# Designing an antibody against a DUF2849 protein, variant by variant

The target is a DUF2849 domain-containing protein from Hyphomicrobiales.

Target sequence: MVVKVLTANRLIDGQAVWLGADGSWQETIDGALVARHVEAVEALEDAGKVAAKANLVVDVNVIDVEEREEGLYPIRLRERIRLSGPTIVTFGDLPLEKPELKRAS

Starting antibody Fv, with the heavy chain (HC) and light chain (LC) each numbered sequentially: VH: QITLKESGPTLVKPTQTLTLTCTFSGFSIDAVAVIVSWIRQPPGKALEWLASISFVDRKYYNPSLKSRLTVTKDTSKNQVVLTMTNMDPVDTATYYCARLISFYPAYWGQGTLVTVSS VL: DIQMTQSPSSLSTSVGDRVTITCRASQDISKELAWYQQKPGKAPKLLIYDADKLESGVASRFSGSGSGTDFTFTISSLQPEDVATYFCQQYYEMPSTFGQGTKLEIK

Co-folded model of the target and the binder:
Amino acid sequence: MVVKVLTANRLIDGQAVWLGADGSWQETIDGALVARHVEAVEALEDAGKVAAKANLVVDVNVIDVEEREEGLYPIRLRERIRLSGPTIVTFGDLPLEKPELKRAS
Amino acid sequence: QITLKESGPTLVKPTQTLTLTCTFSGFSIDAVAVIVSWIRQPPGKALEWLASISFVDRKYYNPSLKSRLTVTKDTSKNQVVLTMTNMDPVDTATYYCARLISFYPAYWGQGTLVTVSS
Amino acid sequence: DIQMTQSPSSLSTSVGDRVTITCRASQDISKELAWYQQKPGKAPKLLIYDADKLESGVASRFSGSGSGTDFTFTISSLQPEDVATYFCQQYYEMPSTFGQGTKLEIK
């Protein structure tokens, strides 16, 4: 069953976040506010606009997810990749490995 | 602690306009994703959804009652107001306000009985 | 509008018994169904949301199941404090609609 959730990147640190059912932005998809009908999708869109205008998040998207036994599963591959965080590439006298510099607070 | 409390008249004459106020504490009605609904229950009958208002002032009405209903917010008082025109004895019910989680009412006020009679 | 047909309308049973209440929706509502408990003179209390998810702080003897049009609410072992009216609600589309309720009593 395909439903919708709201995702964005937190402005202060770039962390991928999902809007929780309590109105807070969460670093995992597991507690996300799920929209199953038009008015609920409207509420997700409204929340994204408010948060972007307040400079809390960027790249706000309402995305399709599948409800599975193990949890919410984003339909698009790029959204599944975001569940595990950003990838960092270093140049110059470079290691080609991902540096582990910061964690989301 | 989240609380909701309905206030307004308990007796209304037919054709009069009912105005009910819901006062909230423990959260702001403008907080992200907050949706507040008015729901009524006639004695011995099923609950009936009346209207909802969102944190961005988006309003939703039961189509069967839309011409009679107005829902508004007063953010400075953290209140939501329902107005229902042309009251009739069949509108006698307990009226509740509620805060929705994912469009189901998770937090309810205590309710107020409104009787419509001559 | 989506009609919710609830059965039975009343039920009298003994402490410790398993209680089963059903709701049928007039169309597919996926899992967008909640179950409530209402005691006389009190507001409804949410027990189950999304058909089968237990609300925080609600006793584990309460459970729900179903998807589509047929839904079941269960009390695994009835306790004295469970005497109340129970009803379902669909929130799949507006207007949100409710079942008429099942009055549960102890013999």

All structures and binding outcomes here are computed predictions, not measurements.

## 1. HC V56N

Q: Does the HC V56N variant retain less predicted affinity than the starting design?

A: Yes, far less. In CDR-H2, HC V56 rests against D46 on a target helix. With asparagine there, the complex can no longer be modelled reliably. The two side chains are similar in size, so the spot seems to prefer a nonpolar surface, even beside an acid. The start remains the working design.

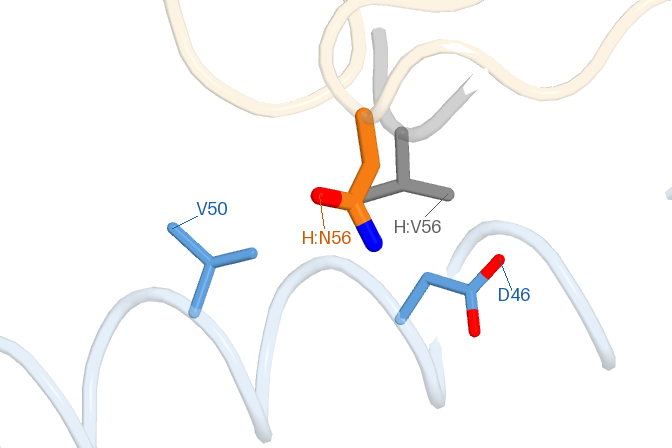
HC V56N near target D46 and V50, with the old side chain in gray, the new one in orange and target residues in blue. Each close-up shows one of several predicted models, with close polar atoms joined by dashes; the text follows the consensus of the predictions, so the two can differ.

## 2. HC I35L

Q: How would you characterise the impact of HC I35L on the bound state?

A: The modelled bound state is essentially unaltered. HC I35, in CDR-H1, only grazes target A43, and leucine makes no consistent contact. Rearranging the same hydrophobic bulk appears harmless but brings no gain, so isoleucine stays.

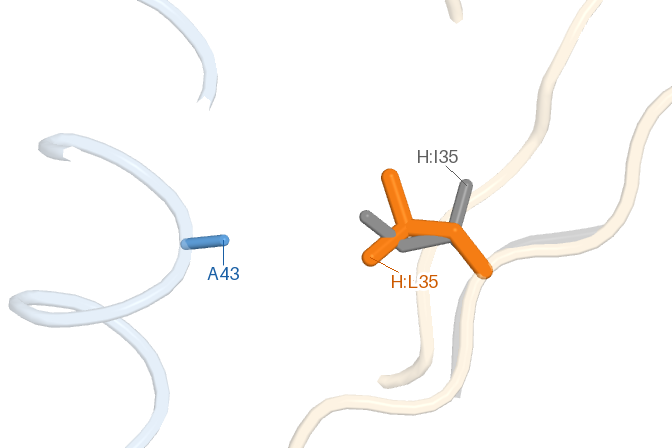
HC I35L beside target A43.

## 3. HC F103N

Q: Should HC F103N be considered a downgrade from the working design?

A: Yes, a predicted downgrade. From CDR-H3, the HC F103 ring lies against target H37, E39, A40 and A43, where a loop runs into the helix. Asparagine leaves the antibody's placement uncertain, probably because a small polar amide cannot cover the alanines as a broad ring does. Phenylalanine is kept.

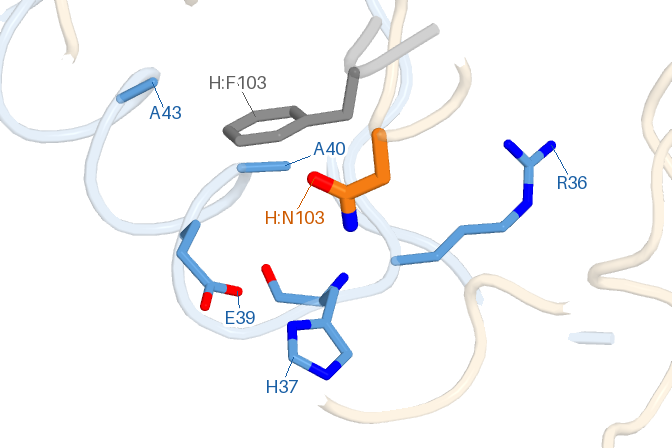
HC F103N with target R36, H37, E39, A40 and A43.

## 4. HC F103L

Q: Does HC F103L retain less predicted affinity than the working design?

A: Yes, much less. Leucine preserves the hydrophobic character, yet no dependable binding mode replaces the ring's contacts at the start of the target helix. Taken with the asparagine result, this suggests that the site needs phenylalanine's size and flat shape. HC F103 stays.

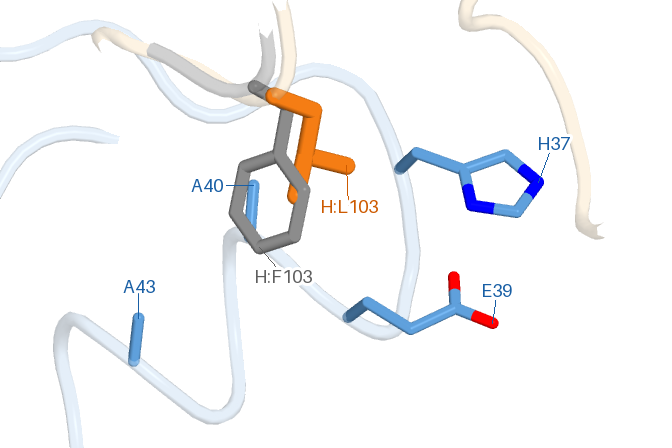
HC F103L with target H37, E39, A40 and A43.

## 5. LC M94R

Q: What does LC M94R do to the bound state?

A: Its predicted stability is about the same. LC M94, in CDR-L3, leans on target E39, and arginine keeps that contact while adding a salt bridge. The attraction may only repay the cost of drawing two charges away from water. Methionine is retained.

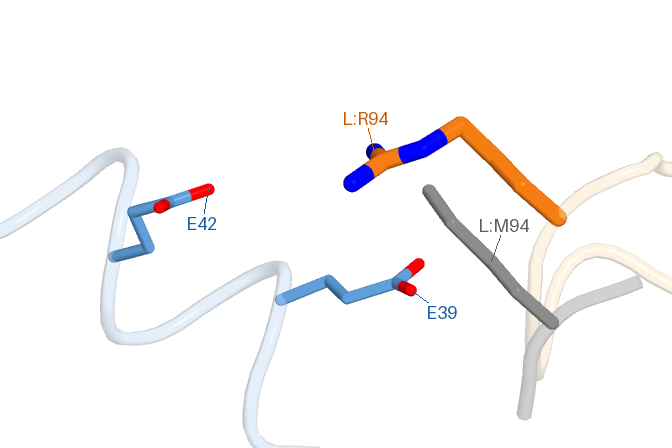
LC M94R near target E39 and E42.

## 6. HC S102G

Q: Is HC S102G a step down from the working design?

A: No, it is a predicted upgrade. Serine at this CDR-H3 position merely brushes target L33, whereas glycine forms a backbone-to-backbone hydrogen bond with target loop residue A21. Having no side chain probably lets it approach more closely or bend more freely.

Other contacts shift too. HC V32 trades target L19 for V50, HC F103 trades target H37 for L33, and HC I101 meets target D22. LC D50 loses its salt bridge to target R36. HC S102G joins the working design.

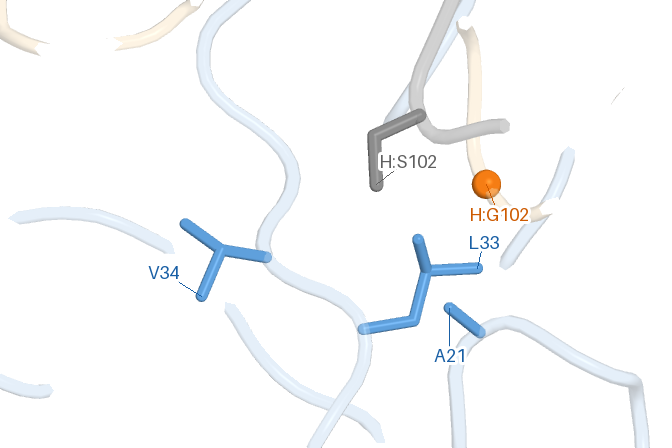
HC S102G with target A21, L33 and V34.

## 7. HC R58H

Q: Is HC R58H expected to hold the target less tightly than the working design?

A: Yes, far less tightly. HC R58, in CDR-H2, lies against target D46 and forms a salt bridge with it. Histidine hydrogen-bonds to target E42 and D46 and rests on E42, but it is shorter and mostly neutral. This acidic stretch of helix apparently values arginine's charge and reach over those hydrogen bonds, so arginine stays.

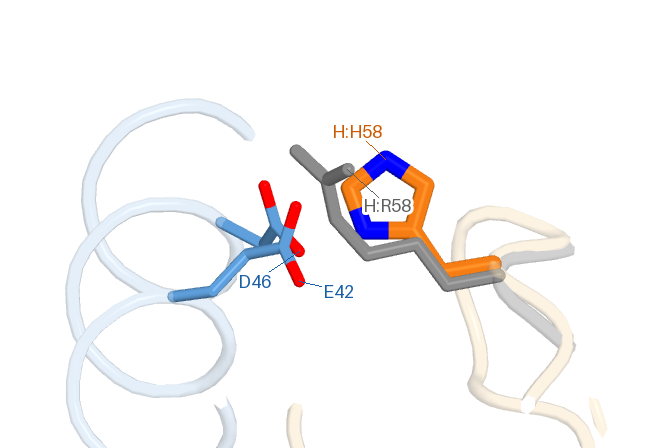
HC R58H facing target E42 and D46.

## 8. HC F55D

Q: How does HC F55D affect the bound state?

A: The modelled complex is strongly destabilised. HC F55, also in CDR-H2, covers target D46, A47 and V50. With aspartate, no convincing bound arrangement emerges. Likely causes are the loss of the ring's nonpolar surface and a new negative charge beside target D46. The mutation is dropped.

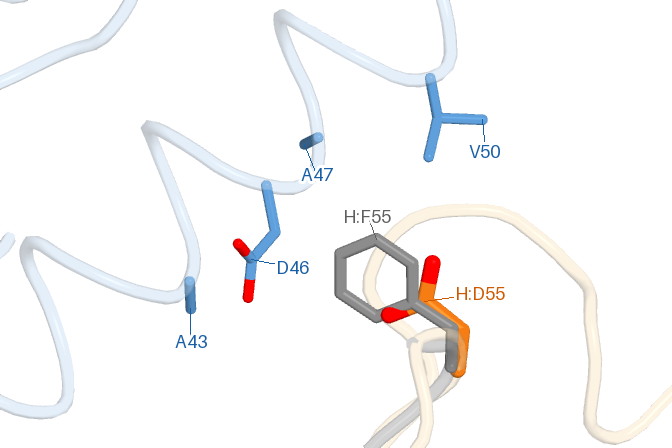
HC F55D with target A43, D46, A47 and V50.

## 9. LC S30Y

Q: Does LC S30Y count as a downgrade from the working design?

A: No, it is predicted to be a lateral move. Serine in CDR-L1 only skims target R36 and E67. The larger tyrosine settles against both, reaches target M1 and hydrogen-bonds to E67. These added contacts do not explain the flat result, and serine is kept.

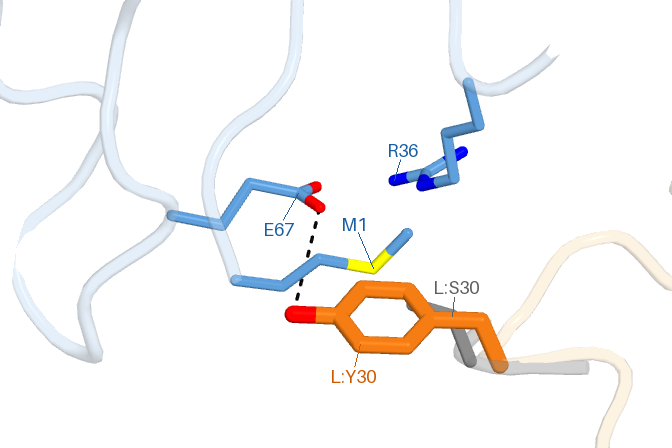
LC S30Y near target M1, R36 and E67.

## 10. HC F55R

Q: Does HC F55R retain less predicted affinity than the working design?

A: Yes, far less. Arginine could in principle pair with target D46, but the complex cannot be placed with any certainty. A flexible, charged side chain is presumably a poor substitute for a ring over nonpolar target A47 and V50. Neither charge suits the position, and HC F55 remains.

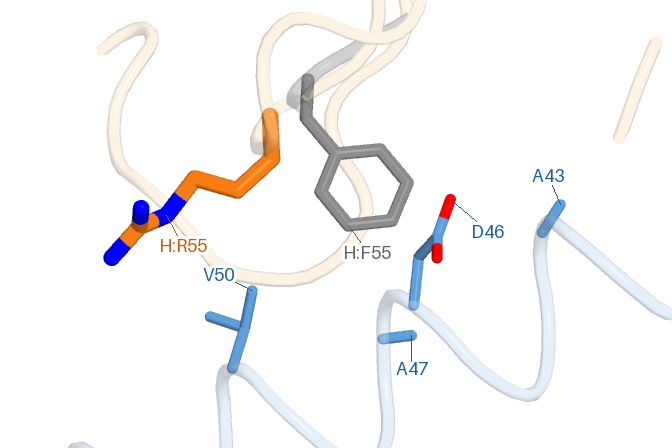
HC F55R with target A43, D46, A47 and V50.

## 11. HC R99S

Q: How would you describe the effect of HC R99S on the bound state?

A: It is predicted to be severely destabilised. HC R99, at the base of CDR-H3, has only a glancing contact with target D22, yet serine leaves the binding mode unresolved. So light a contact does not explain the loss. Arginine may support the loop's shape or attract the acidic target from a distance, and it is retained.

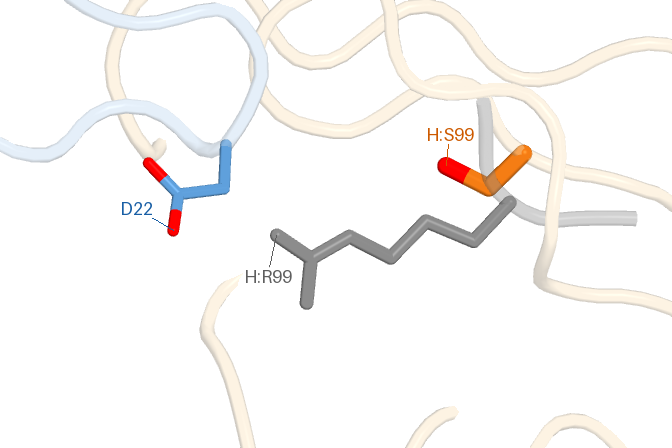
HC R99S laid onto the earlier design's pose, with target D22.

## 12. LC S96T

Q: Should LC S96T be seen as a downgrade from the working design?

A: No, predicted binding is about level. Neither serine nor threonine at this CDR-L3 position keeps in contact with the target, so the extra methyl group probably has little to act on. Serine stays.

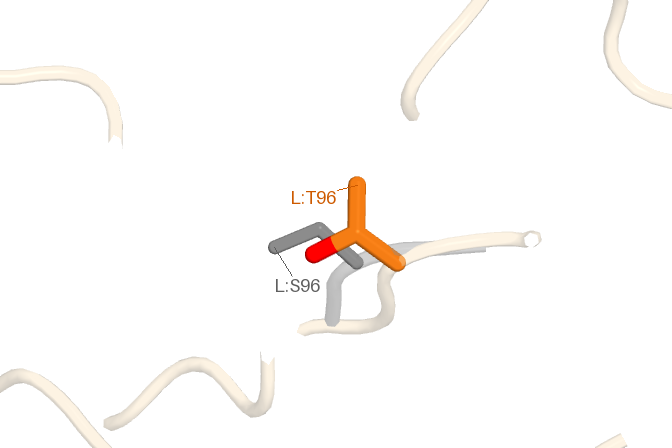
LC S96T, with no target residue close enough to draw.

## 13. HC F55H

Q: Is the predicted affinity of HC F55H lower than that of the working design?

A: Yes, though the drop is smaller than with aspartate or arginine. Histidine still meets target D46, A47 and V50, while HC R58 loses its packing against D46. A ring seems to preserve the general fit, with the larger, less polar phenylalanine better matched to this patch. HC F55 is kept.

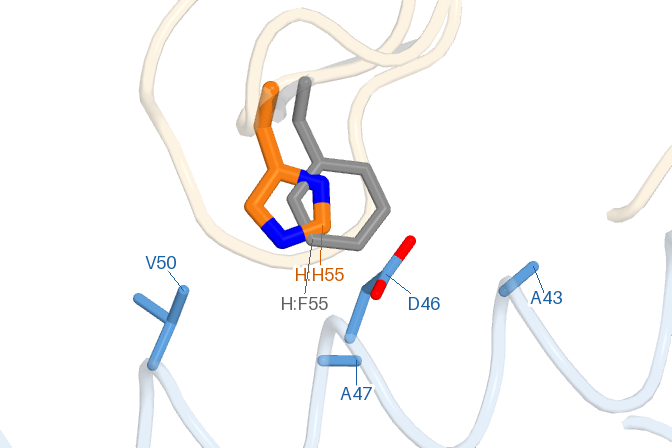
HC F55H with target A43, D46, A47 and V50.

## 14. LC E32Y

Q: What is the impact of LC E32Y on the bound state?

A: The modelled bound state is stabilised. Glutamate in CDR-L1 contacts target R36 and forms a salt bridge with it. Tyrosine gives up the charge but spreads across target M1, R36 and E67, hydrogen-bonding to E67. LC D50 regains its salt bridge to target R36, and HC F103 adds target V34 and A35. Three links to the target are lost: HC F55 to V50, HC I101 to D22, and the HC G102 hydrogen bond to A21.

Tyrosine at LC 30 reaches the same three residues without benefit, so the gain may owe something to ring placement or to removing an acid near target E67. LC E32Y is carried forward.

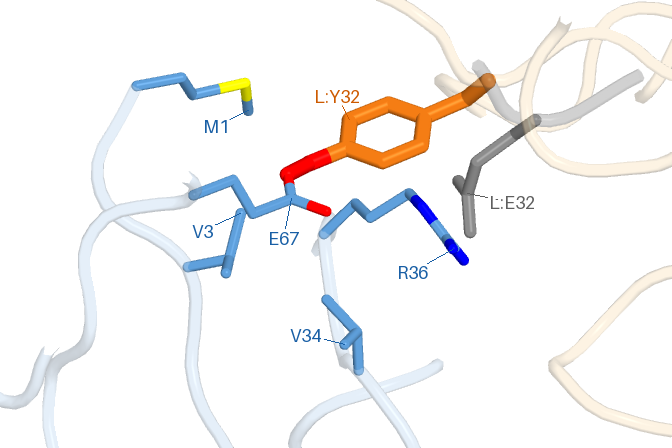
LC E32Y with target M1, V3, V34, R36 and E67.

## 15. HC I101F

Q: Is HC I101F a downgrade from the working design?

A: Yes, predicted binding weakens. HC I101, in CDR-H3, sits against target A21, and phenylalanine extends to D22 as well. However, nearby HC F103 loses target L33, V34 and A35 while gaining H37. The extra bulk may nudge that ring out of a better position. Isoleucine stays.

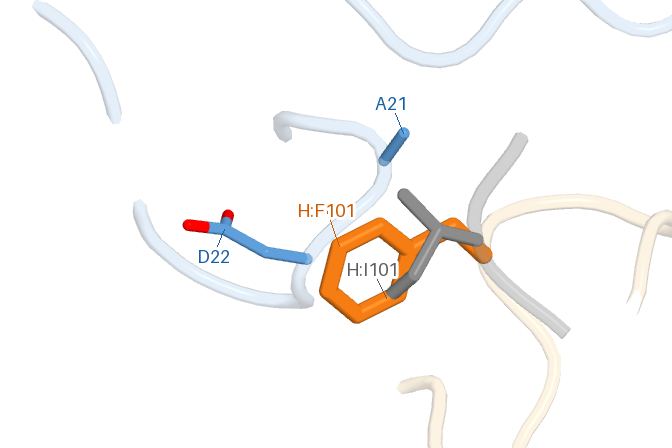
HC I101F beside target A21 and D22.

## 16. HC I35V

Q: Does HC I35V retain less predicted affinity than the working design?

A: Yes, it retains less. Valine loses isoleucine's faint contact with target A43, but so does leucine, without penalty, in the starting design. The contacts therefore do not explain the result. Valine is one carbon smaller and may underfill the space supporting the binding loops. HC I35 remains.

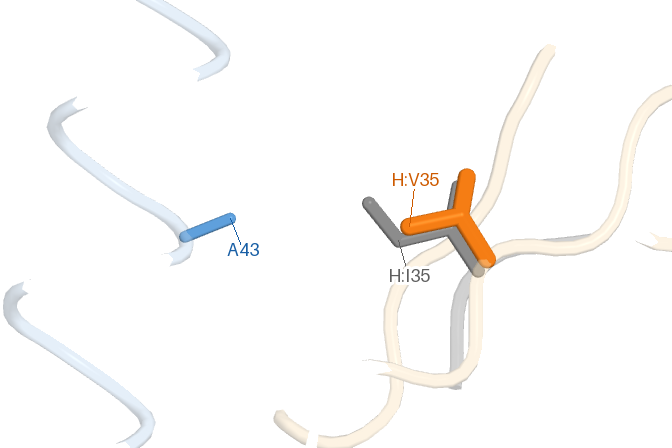
HC I35V beside target A43.

## 17. HC A33L

Q: How does the bound state respond to HC A33L?

A: It is predicted to be stabilised. Alanine in CDR-H1 scarcely reaches target L19, G23 and L33. Leucine nestles among target L19, A21, L33, A43 and A47, while HC F103 loses target V34. The longer side chain appears to fill a hydrophobic hollow between the target's strand, loops and helix. HC A33L enters the working design.

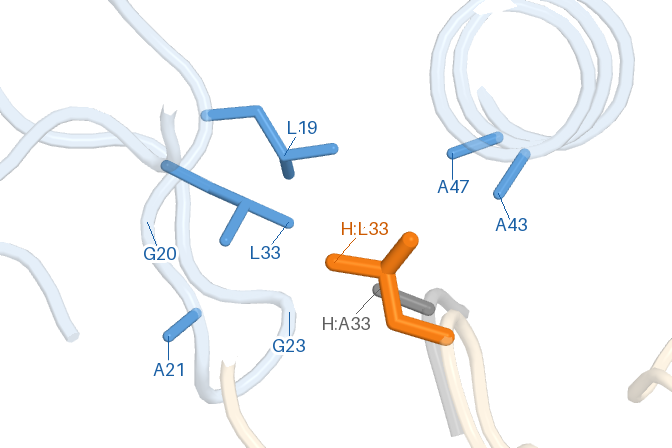
HC A33L among target L19, A21, G23, L33, A43 and A47.

## The resulting design

The best design carries HC A33L/S102G and LC E32Y. It is predicted to bind far better than the start, with a confidently modelled interface.

Final sequence: VH: QITLKESGPTLVKPTQTLTLTCTFSGFSIDAVLVIVSWIRQPPGKALEWLASISFVDRKYYNPSLKSRLTVTKDTSKNQVVLTMTNMDPVDTATYYCARLIGFYPAYWGQGTLVTVSS VL: DIQMTQSPSSLSTSVGDRVTITCRASQDISKYLAWYQQKPGKAPKLLIYDADKLESGVASRFSGSGSGTDFTFTISSLQPEDVATYFCQQYYEMPSTFGQGTKLEIK

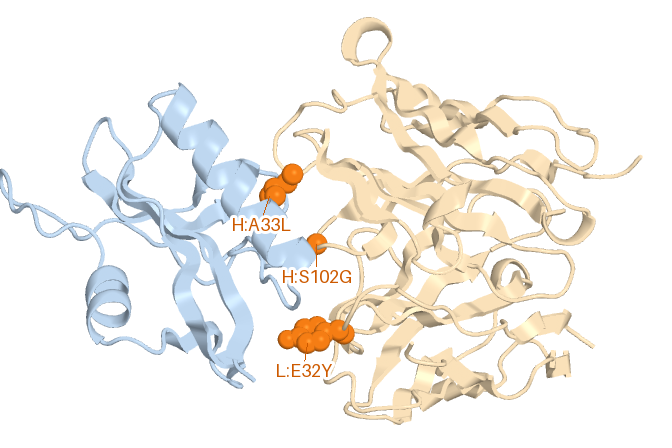
The whole final complex, with the target in pale blue, the binder in pale orange and side chains that differ from the start as orange spheres.

## What this target wants from a binder

The predictions favor well-fitted nonpolar side chains along the target helix and the hollow beside it. That means leucine at HC 33, valine at HC 56, and phenylalanine at both HC 55, over target D46 and A47, and HC 103, over target L33, A40 and A43. They also favor arginine at HC 58 to pair with target D46, glycine at HC 102, and tyrosine at LC 32 against target M1, R36 and E67. HC V32, HC Y60 and LC Y92 contribute contacts but are untested, while LC 94 accepts methionine or arginine.

They disfavor charged or more polar residues at HC 55, asparagine at HC 56, histidine at HC 58, and losing the ring at HC 103. They also argue against enlarging HC I101 or shrinking HC I35 and HC R99, although the latter two hardly meet the target. An added salt bridge or hydrogen bond does not by itself ensure better predicted binding.